# Designing an antibody Fv against a Nonomuraea cupredoxin domain-containing protein

Target sequence: MINVTVNEFSFVIAKRDLAAGTYTFMIDNVGSAPHAMALEGPAVGTQQSDVVDGGKQTEWTVTLQAGTYEVWCPVGNHRAQGMETTLTVK

Starting Fv, with VH and VL each numbered sequentially: VH: EVQLVESGGGLVQPGGSLRLSCAASGFTLSSYNIHWVRQAPGKGLEWVARITVGDDVTNYADSVKGRFTISADTSKNTAYLQMNSLRAEDTAVYYCARFLTTRSSDGLGYWGQGTLVTVSS VL: DIQMTQSPSSLSASVGDRVTITCRASQDIYWALAWYQQKPGKAPKLLIYSADRLQSGVPSRFSGSGSGTDFTLTISSLQPEDFATYYCQQKLREPYTFGQGTKVEIK

A model of the two together, with the target as the first chain:
């Protein structure tokens, strides 16, 4: 299980380096706006979590193969506001 | 070149009000969060407030909540800190600051020079 | 709120010394930590972000390490221009609290 802290407009993913495997992301929205976590990589088309309202939490289970993944918030224009990062899986 | 310039500091009596300005150049304010950080004389740094300019979403430190209001005027590329009901403990140099990029995982990479607010009876 | 505690509050060192400053968070902040340098009468200057990433234009003698609750700023060989006050700041959640500062003085 990996903690992911989100707010306006960032992700803090608790581990920056992952091995291939199945992970449960605990998404904690410490901001006030709704946020979600979307992810896309070499063996995975676009997937996303449920939307998490400010002050709430959700869990999201994803299987990751080796590769570099794009991670962003798909809510509104949050990606354009800078709510994106990358995740490296080896 | 990214620059932030604060103005509006001065001497004010307890209970008074001041408005600080943070004039931005070298970037468009509407794409960024603007933060205010203060430093009392001889003391450390204290985060005060943040505005997400595009959405006008704000947050405040508990020590100033209800008394300070952060805002922005995108037509002037300027952020503001309206300070009401000022107290002696609000005496500080006030800085405006911005993250290095729109990704808020970076640190505060751009700072103004600061403007001094003195609250004295 | 997340409290940040720096140690030591001050230190004296000579040019060429290796200096370490520590910062402890009251809860896990993973890697969401920045380090700043501040000289008298000047605004703070970002040195390190994301715990261990060196800001552009900052000399390589500065480095950051740590994760979770315990973080360290290291100056490998202190230079005359490095005498300043240093602050850590957690960047996990608002309010983005700072440590109380560490003043580095000439011995």
């Amino acid at each position: 299980m990996i903690n992911v802290t989100v707010n306006e407009f960032s992700f803090v993913i608790a581990k920056r380096d992952l091995a291939a495997g199945t992970y449960t992301f605990m998404i904690d929205n410490v901001g006030s706006a709704p946020h979600a976590m979307a992810l896309e990589g070499p063996a995975v088309g676009t997937q996303q979590s449920d939307v998490v309202d400010g002050g709430k939490q959700t869990e999201w289970t994803v299987t990751l193969q080796a590769g570099t993944y794009e991670v962003w918030c798909p809510v509104g224009n949050h990606r354009a506001q800078g709510m994106e990062t990358t995740l490296t899986v080896k | 070149e990214v620059q932030l310039v604060e103005s509006g500091g001065g001497l004010v009596q307890p209970g008074g009000s001041l408005r600080l300005s943070c004039a931005a150049s070298g970037f468009t304010l509407s794409s960024y969060n603007i933060h205010w950080v203060r430093q009392a004389p001889g003391k450390g740094l204290e985060w005060v407030a943040r505005i997400t300019v595009g959405d006008d979403v704000t947050n405040y430190a508990d020590s100033v909540k209800g008394r300070f209001t952060i805002s922005a005027d995108t037509s002037k590329n300027t952020a503001y800190l309206q300070m009401n009901s000022l107290r002696a403990e609000d005496t500080a140099v006030y800085y405006c600051a911005r993250f290095l990029t729109t990704r808020s995982s970076d640190g505060l990479g751009y700072w103004g020079q600061g403007t001094l607010v003195t609250v004295s009876s | 709120d997340i409290q940040m505690t720096q140690s030591p509050s001050s230190l004296s060192a000579s040019v060429g010394d290796r200096v370490t400053i520590t910062c402890r968070a009251s809860q896990d902040i993973y890697w969401a930590l920045a380090w700043y340098q501040q000289k008298p009468g000047k605004a703070p200057k970002l040195l390190i972000y994301s715990a261990d990433r060196l800001q552009s234009g900052v000399p390589s003698r500065f480095s950051g390490s740590g994760s979770g609750t315990d973080f360290t700023l290291t100056i490998s060989s202190l230079q005359p221009e490095d005498f300043a006050t240093y602050y850590c700041q957690q960047k996990l959640r608002e309010p983005y609290t700072f440590g109380q500062g560490t003043k580095v003085e000439i011995k």

Every structure here is a model, and every effect on binding is computed rather than measured.

## VH F99L

Q: VH F99, in CDR-H3, has no steady contact with the target. What does leucine do there?

A: No change in binding is expected, and the starting design remains the running best. Leucine makes no steady contact either.

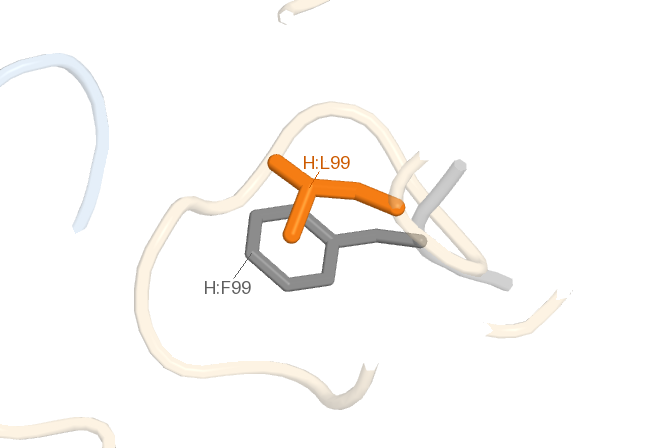
VH F99L, with no target residue close enough to draw; close-ups show old side chains in gray, new ones in orange and target residues in blue. Only one of the repeated predictions is pictured each time, with dashes for its possible hydrogen bonds; the text follows the consensus of the predictions, so the two can differ.

## VH D55E

Q: VH D55, in CDR-H2, only grazes target F9 and Q81. How does the longer glutamate compare?

A: The variant scores level with the running best and is set aside. E55 rests against target F9, and VH R103 meets target E84, but neither contact brings a predicted gain.

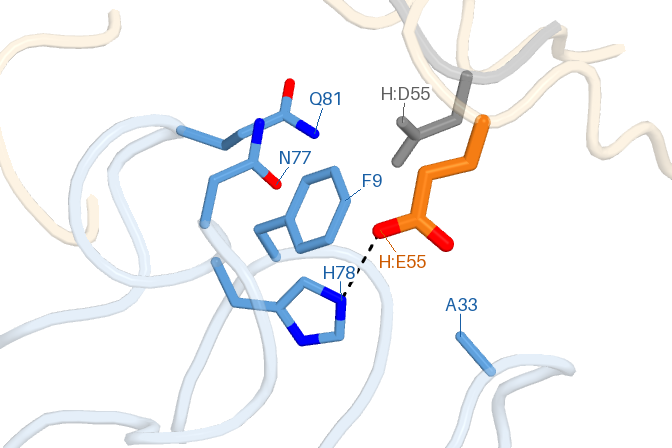
VH D55E with target F9, A33, N77, H78 and Q81.

## VH S31T, VH R103F, VL S50F and VL D52W

Q: VH S31 brushes target Q81, and VH R103 brushes target G82 and E84. In CDR-L2, the VL S50 backbone hydrogen-bonds to target R16, with which VL D52 forms a salt bridge. What follows when all four change?

A: The set is expected to hurt greatly. The model cannot place the binder with confidence, so no new contacts can be read. Replacing R16's acidic partner and crowding its surroundings with aromatic rings may contribute, but no mutation is isolated.

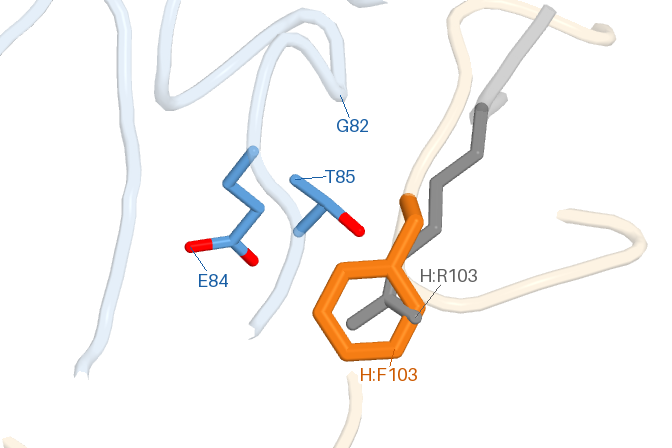
VH R103F with target G82, E84 and T85.

## VH G54S, VH D55E, VH V57I and VL S50G

Q: In CDR-H2, VH G54 lies lightly against target Q81, D55 against target F9 and Q81, and V57 against target S32. VL S50 bonds to target R16 through its backbone. How does this combination fare?

A: It scores above the starting design and becomes the running best, carrying all four mutations forward. VH S54 hydrogen-bonds to target Q81, VH E55 leans on F9, and VH I57 reaches E8 and S32. VL G50 keeps the backbone bond, which needs no side chain. VH T102 also gains contact with target Q81, while VL Y30 leaves target V12. A closer CDR-H2 fit may explain the gain, although D55E alone was neutral and the other mutations are not separated.

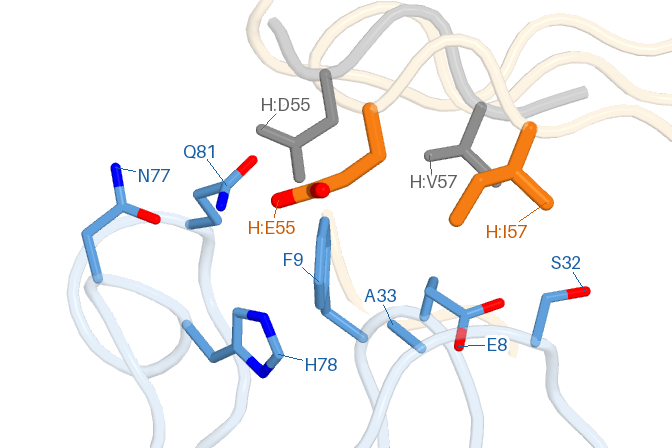
VH D55E and V57I with target E8, F9, S32, A33, N77, H78 and Q81.

## VL L92Y

Q: VL L92, in CDR-L3, sits against target strand residues T5 and V12. What is the effect of tyrosine?

A: This variant scores far below the running best. Y92 contacts target N7 and V12 and makes a backbone hydrogen bond with S10, but the binder shifts. VH N33, T52 and S54 lose target E8, F9 and Q81 respectively, and new VH contacts form at A80 and N77. The larger ring probably fits poorly in leucine's place.

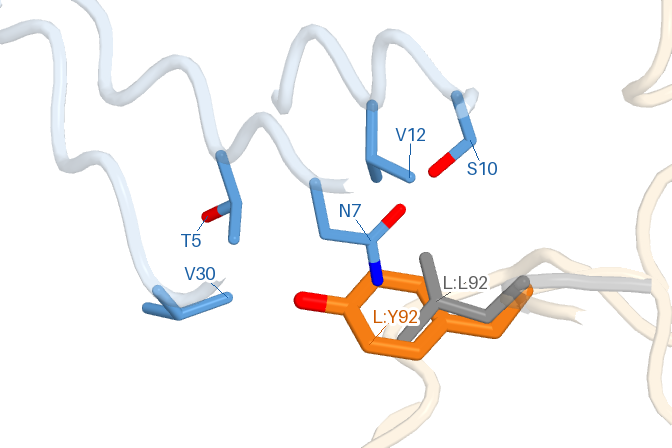
VL L92Y with target T5, N7, S10, V12 and V30, the old binder laid onto the new pose.

## VH N33D

Q: VH N33, in CDR-H1, hydrogen-bonds to the backbone of target E8. How does the similarly shaped aspartate perform?

A: The mutation is expected to hurt. D33 loses the bond and hardly meets E8. Aspartate lacks asparagine's hydrogen-bond donor and brings negative charge near a glutamate, either of which could explain the drop.

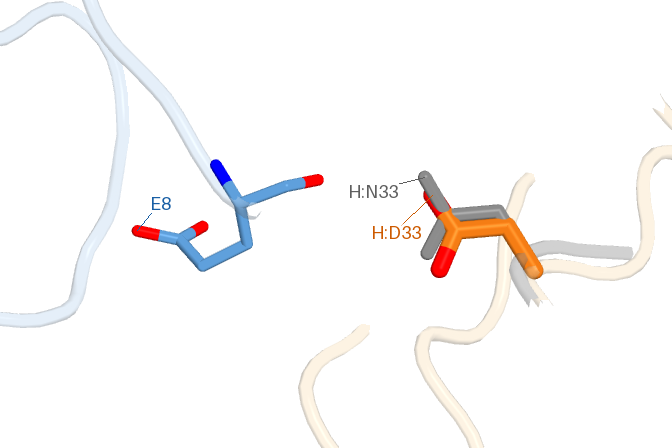
VH N33D with target E8.

## VH N33G, VH E55V, VH R103N and VL D52N

Q: VH N33 bonds to the target E8 backbone, VH E55 lies against target F9, and VH R103 skims target F9, S10, G82 and E84. VL D52 pairs with target R16. What do these replacements do together?

A: Together they score below the running best. V55 and N103 keep much the same contacts, but G33 has no steady partner, N52 loses the salt bridge, and VH T102 leaves target Q81. The lost polar links are plausible causes, though their shares are unknown.

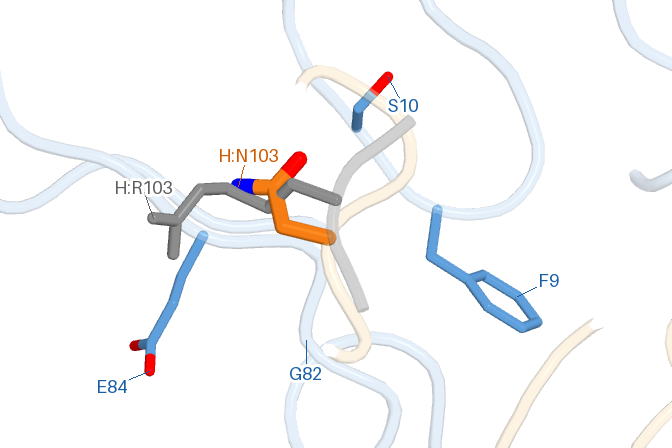
VH R103N with target F9, S10, G82 and E84.

## VH T52V

Q: VH T52, in CDR-H2, rests against target F9. What happens when a methyl group replaces its hydroxyl?

A: Valine is expected to help, and this variant becomes the running best. V52 touches both target E8 and F9, although VH T102 loses contact with Q81. A fully nonpolar side chain of the same size probably suits the F9 ring and the carbon stretch of E8.

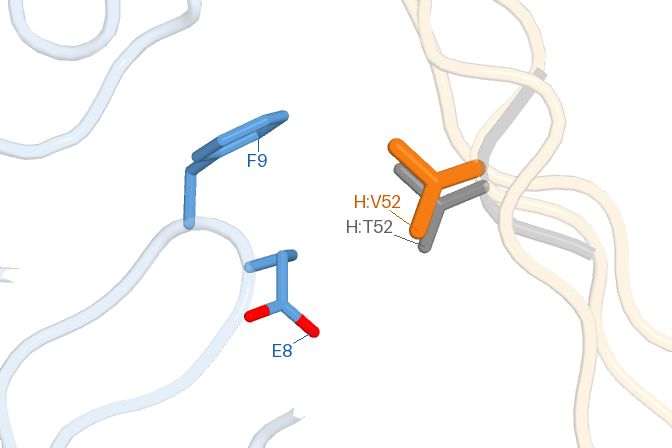
VH T52V with target E8 and F9.

## VL Y30N

Q: VL Y30, in CDR-L1, lies across target N3 and A14. How does asparagine compare?

A: It scores far below the running best. N30 keeps A14 but loses N3, suggesting that the tyrosine ring is needed to span both. Across the interface, a hydrogen bond that the running best makes between VH E55 and target Q81 also disappears.

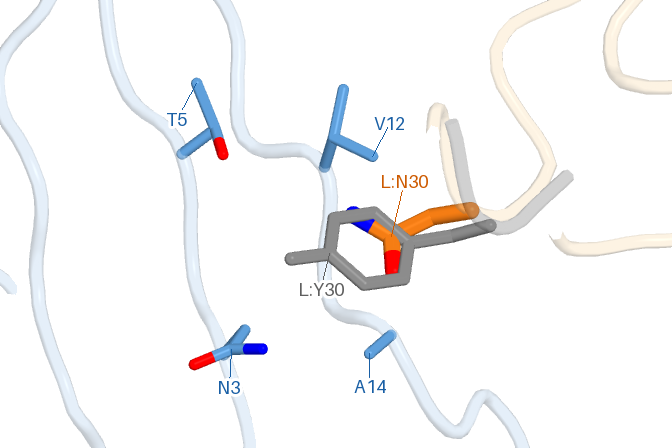
VL Y30N with target N3, T5, V12 and A14.

## VH R50N, VH R103H, VL R53G and VL L92Y

Q: VH R50 now only grazes target E8, and VH R103 grazes target F9, G82 and E84. VL R53 touches target R16 despite their like charges, and VL L92 covers target T5 and V12. What is predicted for this set?

A: It is expected to hurt badly. N50 and G53 make no steady contact, and H103 only skims E84. Y92 keeps both partners and hydrogen-bonds to T5, while VL W31 gains contact with target I13. However, VL R93 loses a salt bridge to target D28, and VH E55 its bond to Q81. L92Y is a suspect because it scored poorly alone, but the others may contribute.

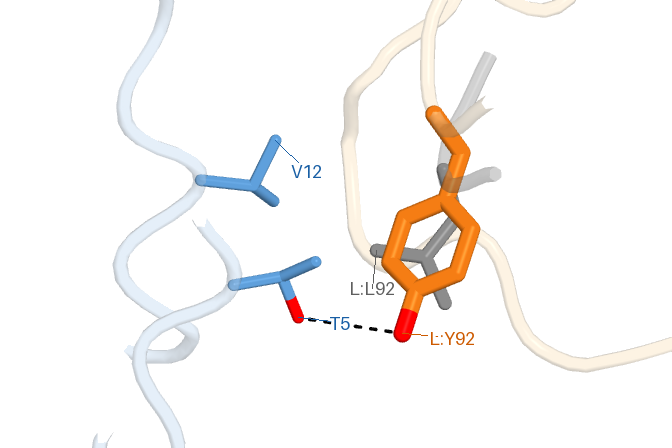
VL L92Y with target T5 and V12.

## VL P95T

Q: VL P95, in CDR-L3, makes no steady target contact. What does threonine change?

A: The variant scores below the running best. T95 also stays clear of the target. VH R50 gains a salt bridge and a hydrogen bond with target E8, while VH E55 loses its bond to Q81. These contacts do not clearly explain the result; proline may help hold the loop's shape.

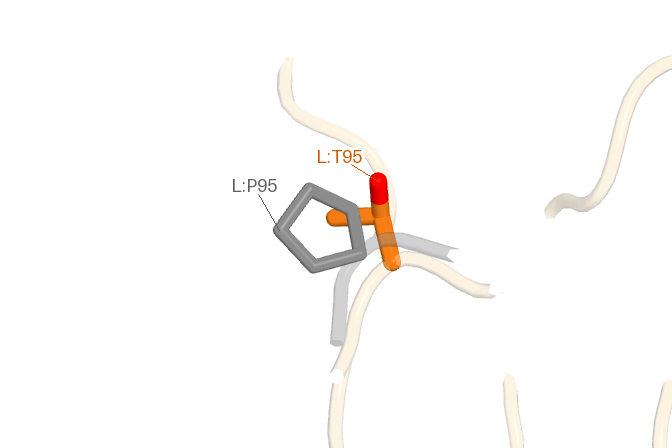
VL P95T, with no target residue near enough to draw.

## VH V52Y, VH I57H, VH S104Y and VL Y96F

Q: VH V52 touches target E8 and F9, and VH I57 touches E8. VH S104 hydrogen-bonds to target N7 and S10, and VL Y96 to N7. How do ring-bearing replacements at all four positions fare?

A: They are expected to hurt severely. Y52 now meets target F9 and Q81, and H57 meets A33, so both leave E8. Y104 touches S10 without serine's bonds, F96 lacks the hydroxyl that bonded to N7, and VH S54 loses its bond to Q81. Dismantling this polar network is a likely cost, though no single mutation can be blamed.

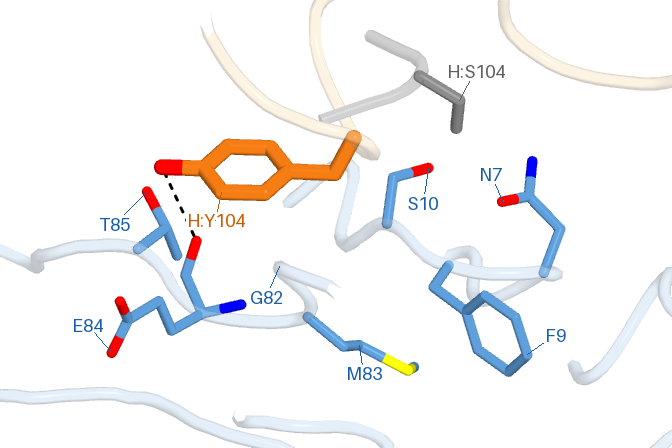
VH S104Y with target N7, F9, S10, G82, M83, E84 and T85.

## VL W31L

Q: VL W31, in CDR-L1, covers target V12 and R16 and hydrogen-bonds to the target I13 backbone. What does leucine do in its place?

A: Leucine scores far below tryptophan. It retains only R16, and the bond from VH E55 to target Q81 is lost too. Leucine has neither a broad ring nor a side-chain hydrogen-bond donor, and both probably matter here.

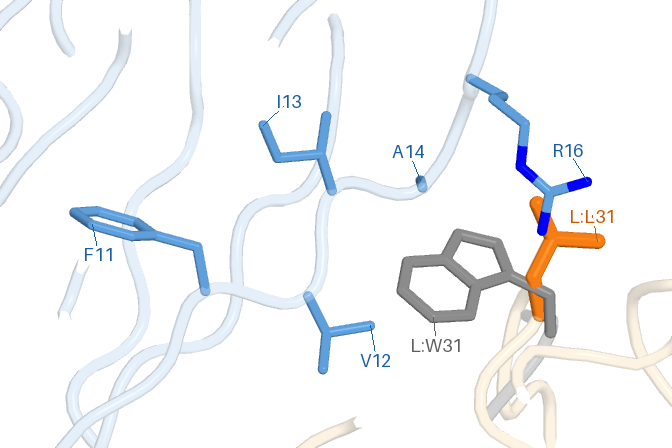
VL W31L with target F11, V12, I13, A14 and R16.

## VL W31Y

Q: With the same VL W31 contacts to target V12, I13 and R16 in play, how does tyrosine compare?

A: This mutation is expected to hurt, though less than leucine. Y31 touches all three and keeps a bond to the I13 backbone, but VL A32 loses target V12, VL G50 its bond to R16, and VH E55 its bond to Q81. Tyrosine seems to supply similar chemistry with a poorer fit.

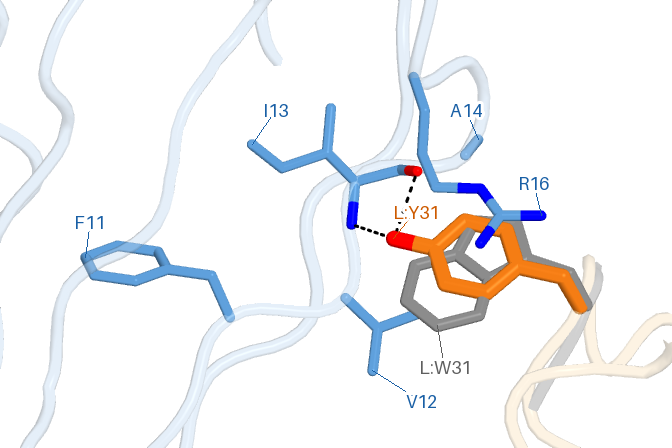
VL W31Y with target F11, V12, I13, A14 and R16.

## VL Y30R

Q: VL Y30 spans target N3 and A14. What happens with a long, positively charged side chain there?

A: Arginine scores far below the running best. R30 contacts target V12 and A14, and the binder shifts. VH N33 gains target F9 and VL L92 a backbone bond with N7, but VH S104 and E55 lose their bonds to S10 and Q81. Like asparagine, arginine misses N3, which again suggests a role for the flat ring.

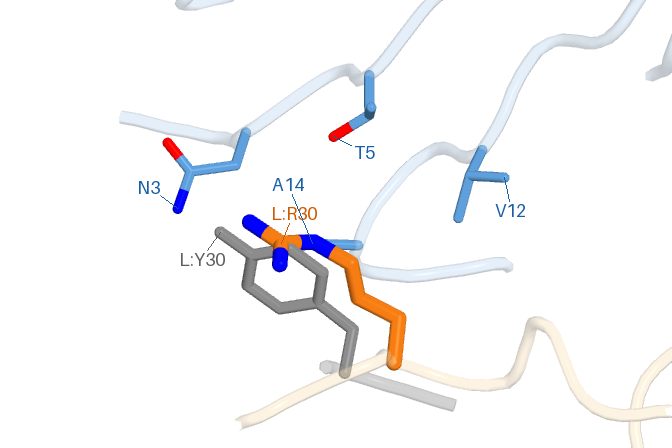
VL Y30R with target N3, T5, V12 and A14.

## VL K91Y

Q: VL K91, in CDR-L3, has no steady target partner. What is the effect of tyrosine?

A: The mutation is expected to help and joins the running best. Y91 has no steady target partner either, but VH R103 now settles against target E8 and F9 and hydrogen-bonds to the Q81 backbone. VL A32 loses target V12. The benefit is probably indirect, perhaps through better positioning of CDR-H3.

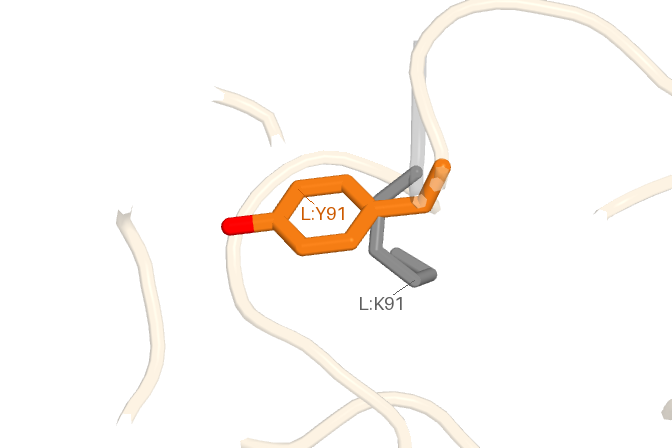
VL K91Y, with no target residue within drawing range.

## VH R103Y, VH S104T, VL R53K and VL R93G

Q: VH R103 touches target E8 and F9 and bonds to Q81, and VH S104 bonds to target N7 and S10. VL R53 lies against target R16, while VL R93 pairs with target D28 and touches V30. How does changing them all fare?

A: The variant scores far below the running best. Y103 moves to target E84 and T85. T104 touches S10 and bonds to the F9 backbone in place of serine's bonds. K53 still puts positive charge near R16, and G93 loses both partners. Several lost polar links could share the cost.

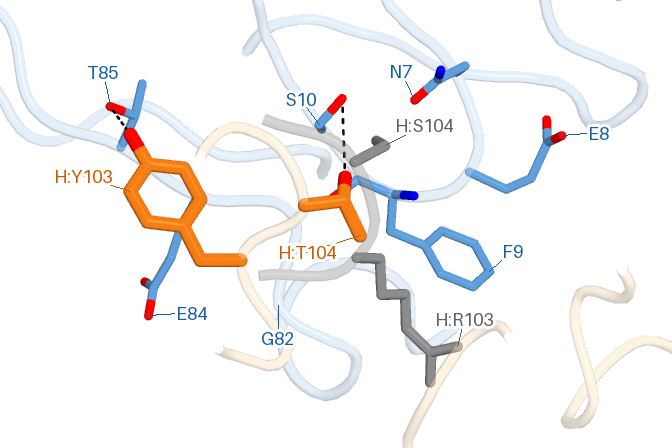
VH S104T and R103Y with target N7, E8, F9, S10, G82, E84 and T85.

## The overall best design

The best design carries VH T52V, G54S, D55E and V57I with VL S50G and K91Y. It scores far above the start, and its interface is predicted with confidence.

Final sequence: VH: EVQLVESGGGLVQPGGSLRLSCAASGFTLSSYNIHWVRQAPGKGLEWVARIVVSEDITNYADSVKGRFTISADTSKNTAYLQMNSLRAEDTAVYYCARFLTTRSSDGLGYWGQGTLVTVSS VL: DIQMTQSPSSLSASVGDRVTITCRASQDIYWALAWYQQKPGKAPKLLIYGADRLQSGVPSRFSGSGSGTDFTLTISSLQPEDFATYYCQQYLREPYTFGQGTKVEIK

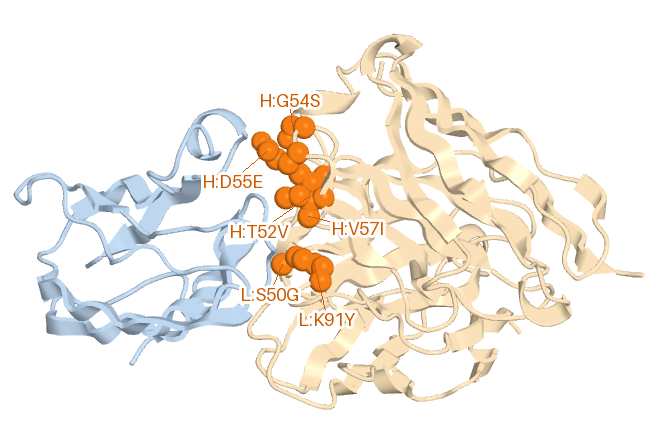
The final complex, with the target in pale blue, the binder in pale orange and side chains that differ from the start as orange spheres.

## What this target wants from a binder

Along the target surface from N3 to R16, the predictions favor tyrosine at VL 30 across N3 and A14, tryptophan at VL 31 over V12 and R16 with a bond to the I13 backbone, and leucine at VL 92 against T5 and V12. Each outscores every replacement tried.

At the target E8–F9 loop, they favor a neutral hydrogen-bond donor at VH 33 and compact, nonpolar valine at VH 52. Away from direct contact, they favor VL Y91 and P95.

Other preferences rest largely on combined mutations and are less certain. These include VH I57 against target E8; polar VH S54, E55 and R103 around Q81; the hydroxyls of VH S104 and VL Y96 at N7 and S10; and salt bridges from VL D52 to R16 and VL R93 to D28.

The predictions argue against negative charge at VH 33, giving up the CDR-L1 rings, tyrosine at VL 92, and introducing several bulky rings at once where small polar residues already have partners.